User: What surface of the target does this binder cover?

Expert: The antibody Fv covers a mostly helical patch and an adjoining loop on UPF0435 protein FQV30_17105, from Bacilli. Charged and hydrophobic side chains lie together there. All structures and outcomes here are computed predictions, with no laboratory measurement behind them.

User: Here are the starting sequences.

Target: MDLSKPSNENVTFMIEEIKTKLRMVNVDAMKPEHFNASQYEDLRELYEMVAKRDSFSPNEMEAIASELGSLRK

Binder: VH: EVQLVESGGGVVQPGGSLRLSCAASGFSLSLYDTSWIRQAPGKGLEWVSGIDWVDNGTYYRDSVKGRFTISRDNSRKTLYLQMNSLRAEDTAVYYCARSEDLDNGIDAIEYWGQGTTVTVSS VL: DIVMTQTPLSLPVTPGEPASISCRSNQDISDSNGNTLLEWYLQKPGQSPRLLIYKASERFSGVPDRFSGSGAGTDFTLRISRVEAEDVGVYYCMQQFQGPLTFGQGTKVDIK

Predicted starting complex, target first:
């Protein structure tokens, strides 16, 4: 997956990977059209931070979920 | 391409105030621990203050607590240090810094700005 | 606060020879997983500090392999196997086990 190019498929992929990794985060109804180019790069940064770690504390999971929700406009 | 650029240093009399700014580029302030570290002339490094990205908690060394306030504006990608009631001992170069997760939650201070100089003098 | 004590404070060196810097904490700085939360930084003249070593012994990316760290518990060592002229500067150990984060006093490495 080449995440350097914004696309609806890439947005969906990153959101689903974050949801899967956190297991307990309900991230509903986020749609690719809610993300402009700046928000795409912010989402990519969040995804890459999440993907490189094996585990997160409950407080970290809450912070990640809050950050993901704030990327919507 | 992570960069940190400090500004706002200057000369001030004891009891005065300054606000330092750190312009961050290449990353979101909301995802990383950030801090201010200072170095008095001819002296070593001293951690001053930091923000924990998880709970947005702010932390200070005892000698500045109550006088300095760390804050950030995530939309402007800027970290601040408001310094009030300045003393001669606060004279230093002030560095903005960002931690990096190098091993599953084990951080180190990977990114440092160039520093901005604060001089507190009569 | 955790006190970090470096020795020596000044270290004149001859290029090509080894050098060692000691750092000692006043309490154990290992986390519950056994990781030693000690870092080494170098500040070259006129520059900002840069990270050399983390977790007491892990070399940061791009740091030459002549630098190595060792130690656990309360006693730590930074070694330079063959000092080069570019290694001149002030070396700091730092603990991140417990806030406030604290540095050693620094060891000034300089050419004889």

Numbering is sequential along each chain, not by an antibody scheme. H: and L: mark the binder's heavy and light chains, and target residues have no prefix.

H:F27, in CDR-H1, only grazes E45. Does H:F27H hurt or help binding?

Expert: It is predicted to help, and this design becomes the incumbent, the best so far. Histidine also just grazes E45, so the benefit may be indirect. H:Y32 gains a hydrogen bond to E45, H:S28 trades one for packing there, and H:W53 reaches E60.

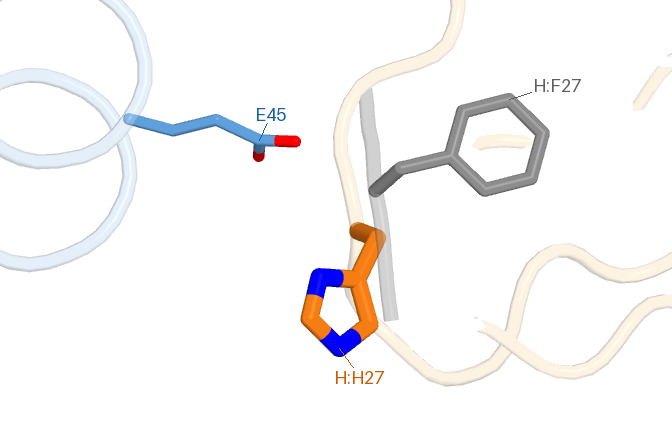
H:F27H beside E45, with the old side chain gray, the new one orange and the target blue. Only one of the repeated predictions is pictured each time, with dashes for its possible hydrogen bonds; a bond that most other predictions lack is treated as absent in the text.

User: H:N56, in CDR-H2, makes no lasting target contact. How does H:N56G compare with the incumbent?

Expert: Predicted binding is about the same, so the incumbent stays. Glycine makes no lasting contact either, which probably explains the indifference.

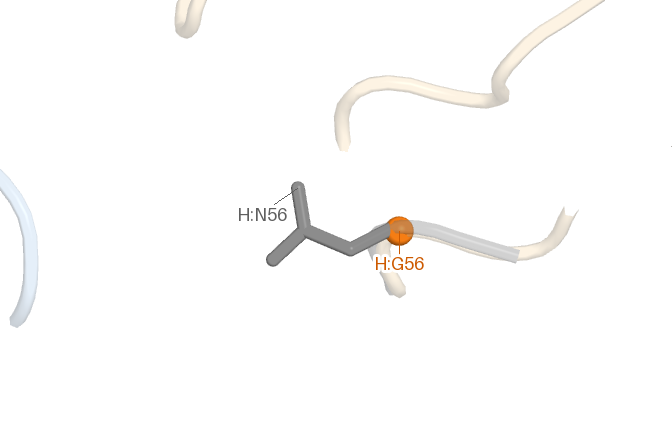
H:N56G, with no target residue close enough to draw.

User: In CDR-H3, H:D101 hydrogen-bonds to K52 through its backbone and lies against R53, forming a salt bridge. True or false: H:D101P and the incumbent bind about equally?

Expert: False; the variant is predicted to bind worse. Proline rests against K52 and R53 but makes neither polar link, and H:N104 loses a hydrogen bond to D54. New contacts, H:D107 with R53 and H:Y32 with M49, apparently cannot compensate.

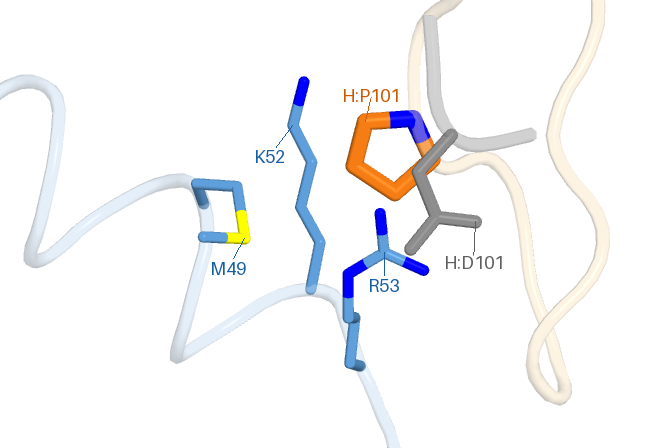
H:D101P with M49, K52 and R53.

User: Its neighbor H:E100 forms a salt bridge with K52. Does H:E100W help or hurt?

Expert: It hurts predicted binding greatly. Tryptophan hardly meets K52, suggesting that bulk cannot replace the charge pair.

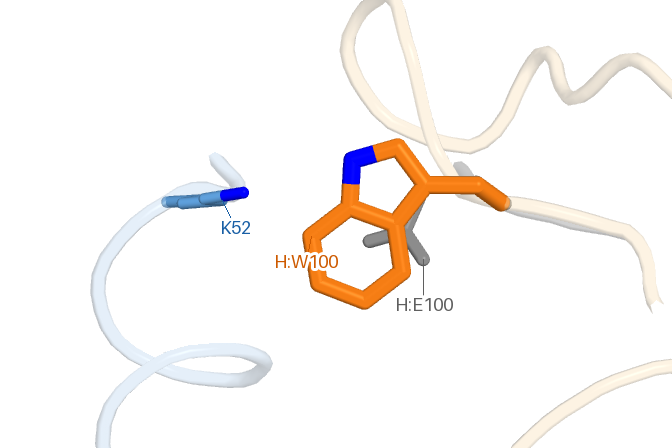
H:E100W beside K52.

User: H:W53, in CDR-H2, sits against M49, E60, A63 and I64. Describe how H:W53Q binds relative to the incumbent.

Expert: It is expected to bind far more weakly. No reliable bound arrangement emerges, so the new contacts are unknown. This largely hydrophobic patch probably suits a broad ring better than a polar amide.

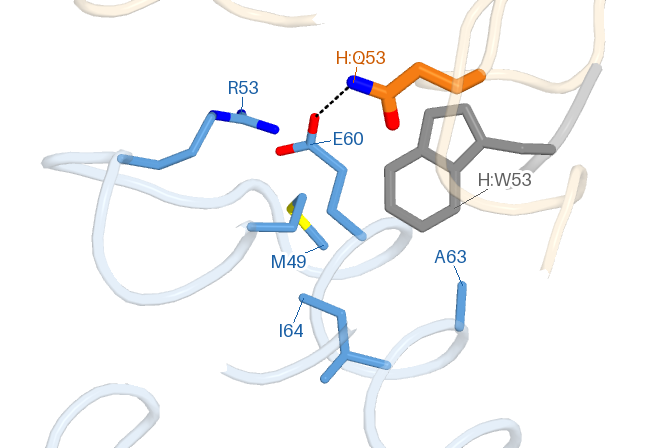
H:W53Q with M49, R53, E60, A63 and I64.

User: H:H27 brushes E45. Is it true that H:H27Y leaves binding about equal?

Expert: No, modelled binding is far worse. Tyrosine packs against E45 while H:S28 stops doing so. Since histidine also beats phenylalanine, a smaller ring may fit this loop better, though the contacts hardly explain so large a drop.

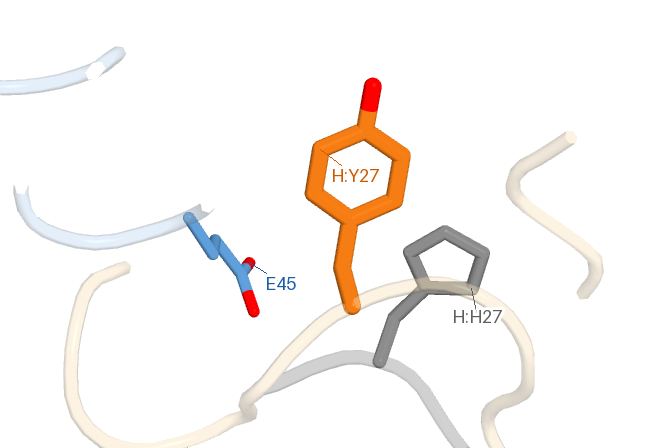
H:H27Y beside E45.

User: Consider H:H27F, H:S28K and H:D101N together. The histidine skims E45, the serine packs against it and bonds to it through the backbone, and the aspartate holds K52 and R53. Helpful or harmful?

Expert: Harmful, by prediction. H:K28 forms a salt bridge with D42, but the bridges from H:K77 to D42 and H:R98 to E45 vanish. H:N101 keeps the backbone bond without the charge pairing to R53. The lost bridges or the restored phenylalanine could be responsible, but no mutation can be singled out.

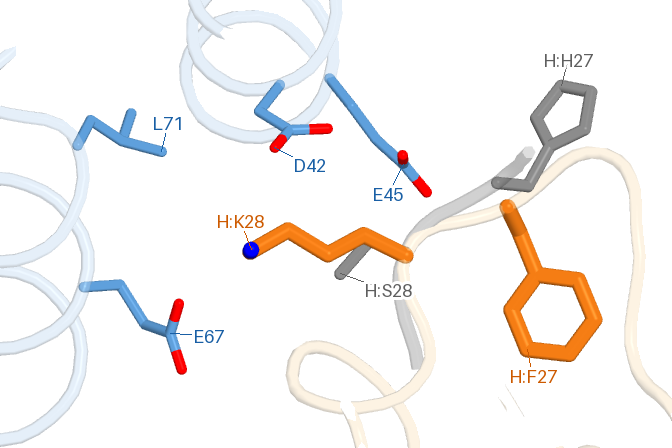
H:S28K and H:H27F with D42, E45, E67 and L71.

User: H:R98, in CDR-H3, makes that bridge to E45. How does H:R98A compare with the incumbent?

Expert: Its computed binding is much weaker. Alanine has no stable target contact, and H:S28, H:L31 and H:W53 each lose some packing, although H:H27 gains some. Arginine may both pair with E45 and help position the neighboring loops.

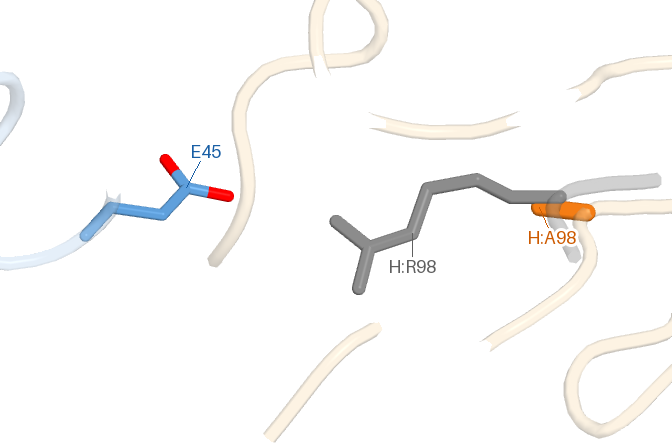
H:R98A beside E45.

User: H:Y32 hydrogen-bonds to E45, H:V54 rests on N59 and E60, and H:D101 engages K52 and R53. True or false: combining H:Y32T, H:V54I and H:D101F makes little difference?

Expert: False; predicted binding is far worse. The complex is too uncertain for its contacts to be read. Removing two polar partners is a plausible cause, but the three effects cannot be separated.

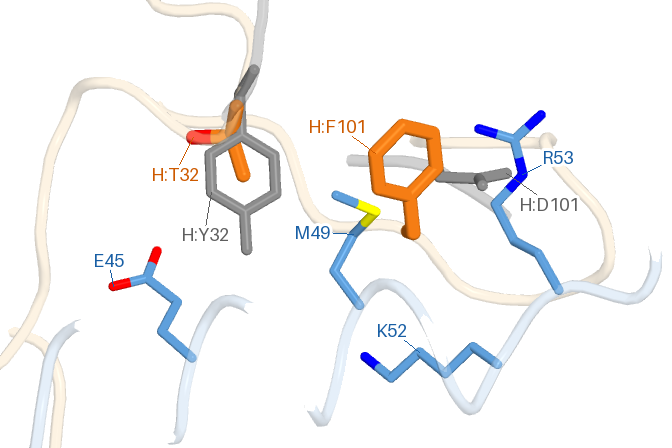
H:D101F and H:Y32T with E45, M49, K52 and R53.

User: H:D101E lengthens the acidic residue that meets K52 and R53. Does it hurt or help?

Expert: It hurts in the prediction. The R53 bridge survives, but the backbone bond to K52 goes and the carboxylate approaches the similarly charged E60. Charge alone seems insufficient here.

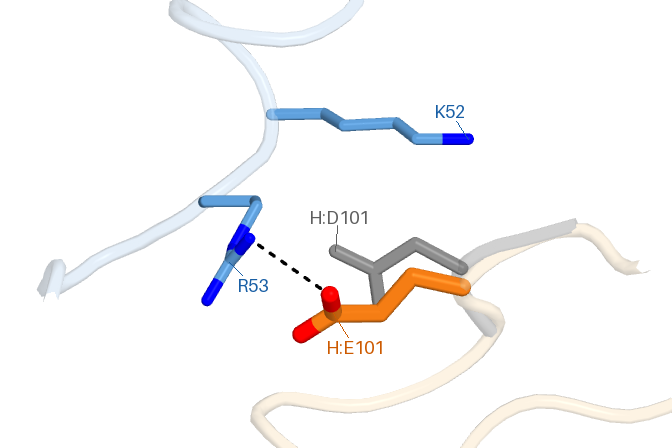
H:D101E with K52 and R53.

User: How does H:Y32E fare, replacing the CDR-H1 tyrosine that hydrogen-bonds to E45?

Expert: It is predicted to bind far more weakly than the incumbent. Glutamate merely brushes M49. Its carboxylate cannot donate the lost hydrogen bond and probably sits poorly near acidic E45.

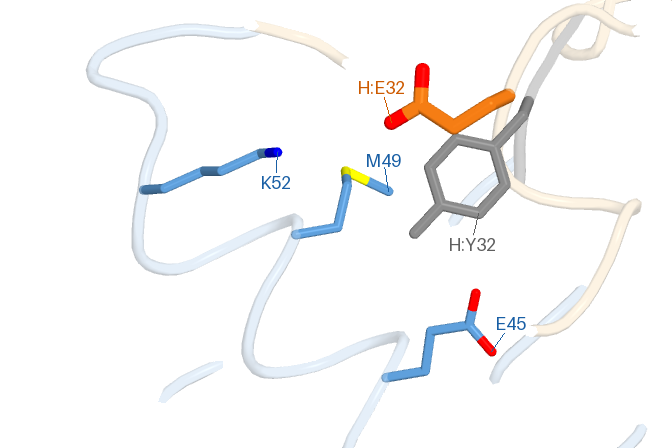
H:Y32E with E45, M49 and K52.

User: H:S28 meets E45 through packing and a backbone hydrogen bond. Would H:S28L bind about as well as the incumbent?

Expert: It is predicted to bind better, and joins H:F27H in the new incumbent. Leucine keeps both contacts and also packs against D42, while H:L31 loses its packing on E45. The larger side chain likely covers more of the helix.

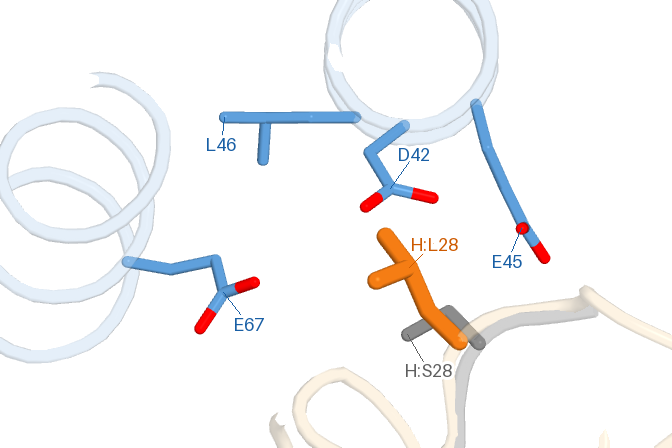
H:S28L with D42, E45, L46 and E67.

User: In this incumbent, H:D101 still bonds to K52 and pairs with R53. Does H:D101E help or hurt here?

Expert: It again hurts predicted binding. In this trial glutamate keeps both links and adds packing on K52, so the contacts don't explain the loss. Both trials suggest that the shorter aspartate fits better.

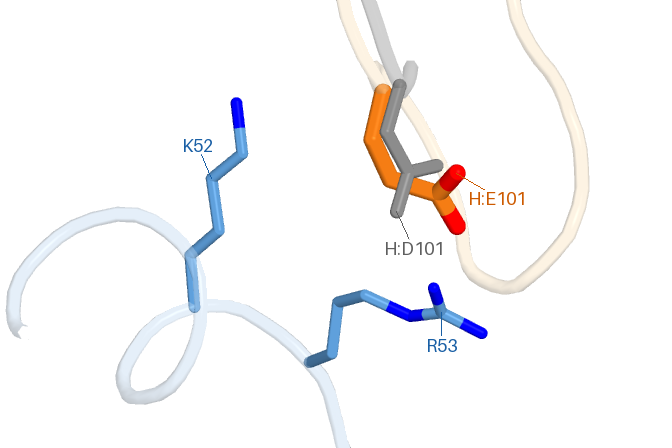
H:D101E beside K52 and R53.

User: H:N104, in CDR-H3, lies against D54 in the target's loop, hydrogen-bonding to its backbone and side chain. How does H:N104K compare?

Expert: Modelled binding is weaker, so the incumbent stands. Lysine only skims R53 and D54. Although its charge complements D54, losing the amide's hydrogen bonds probably matters more.

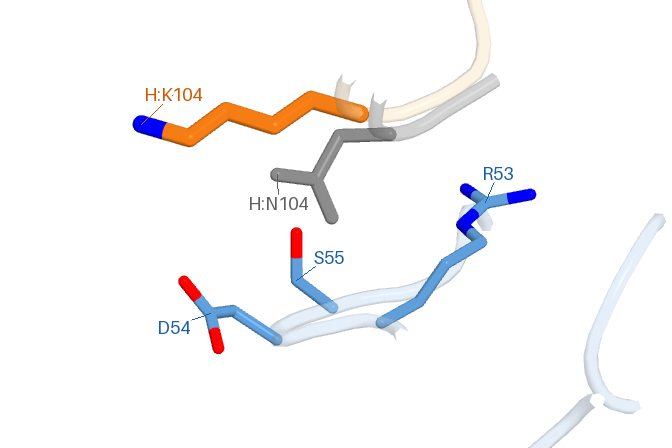
H:N104K with R53, D54 and S55.

User: In CDR-H1, H:S30 hydrogen-bonds to E67 and H:L31 contacts L46, M49 and E67, while in CDR-H3 H:N104 holds D54. True or false: H:S30R, H:L31I and H:N104Q together leave binding about equal?

Expert: False; the variant is predicted to bind better and becomes the incumbent. H:R30 packs against A63 and E67 in place of the hydrogen bond, and H:I31 keeps leucine's partners. H:Q104 bonds to the backbones of K52 and D54 and lies against R53 and D54. H:L28 also gains packing on L46, and H:Y32 on E45. Broader contact may explain the gain, but the credit belongs to the set.

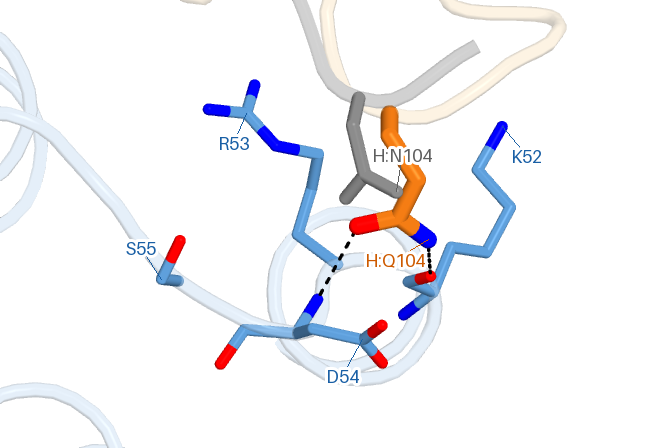
H:N104Q with K52, R53, D54 and S55.

User: Which design is best overall?

Expert: This incumbent, carrying H:F27H, H:S28L, H:S30R, H:L31I and H:N104Q. It is predicted to bind far better than the start, with a confidently modelled interface.

Final sequence: VH: EVQLVESGGGVVQPGGSLRLSCAASGHLLRIYDTSWIRQAPGKGLEWVSGIDWVDNGTYYRDSVKGRFTISRDNSRKTLYLQMNSLRAEDTAVYYCARSEDLDQGIDAIEYWGQGTTVTVSS VL: DIVMTQTPLSLPVTPGEPASISCRSNQDISDSNGNTLLEWYLQKPGQSPRLLIYKASERFSGVPDRFSGSGAGTDFTLRISRVEAEDVGVYYCMQQFQGPLTFGQGTKVDIK

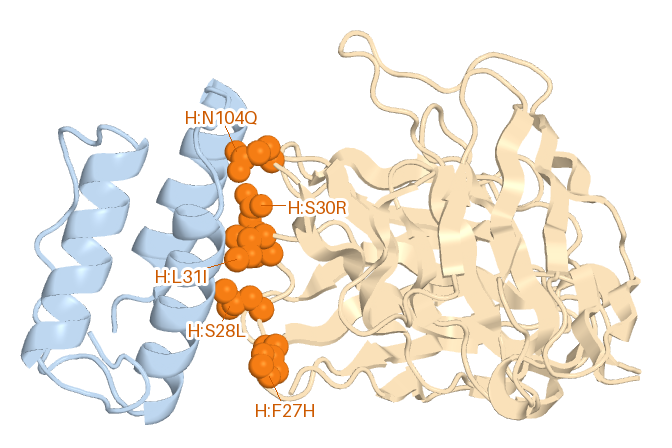
The whole final complex, with the target pale blue, the binder pale orange and the changed side chains as orange spheres.

User: What does this target want from a binder?

Expert: The predictions favor a heavy-chain interface with matched charges around a hydrophobic center. H:R98 and framework residue H:K77 supply positive partners for E45 and D42, while H:E100 and H:D101 supply negative ones for K52 and R53. Between them, aromatic H:W53 covers E60, A63 and I64, supported by aliphatic H:L28, H:I31 and H:V54.

They also favor histidine at H:27, tyrosine's hydrogen bond at H:32 and an amide at H:104. H:R30, H:I31 and H:Q104 are supported as improvements only together. The predictions argue against breaking the CDR-H3 salt bridges, lengthening H:D101, or placing a larger ring at H:27, glutamate at H:32, glutamine at H:53 or lysine at H:104.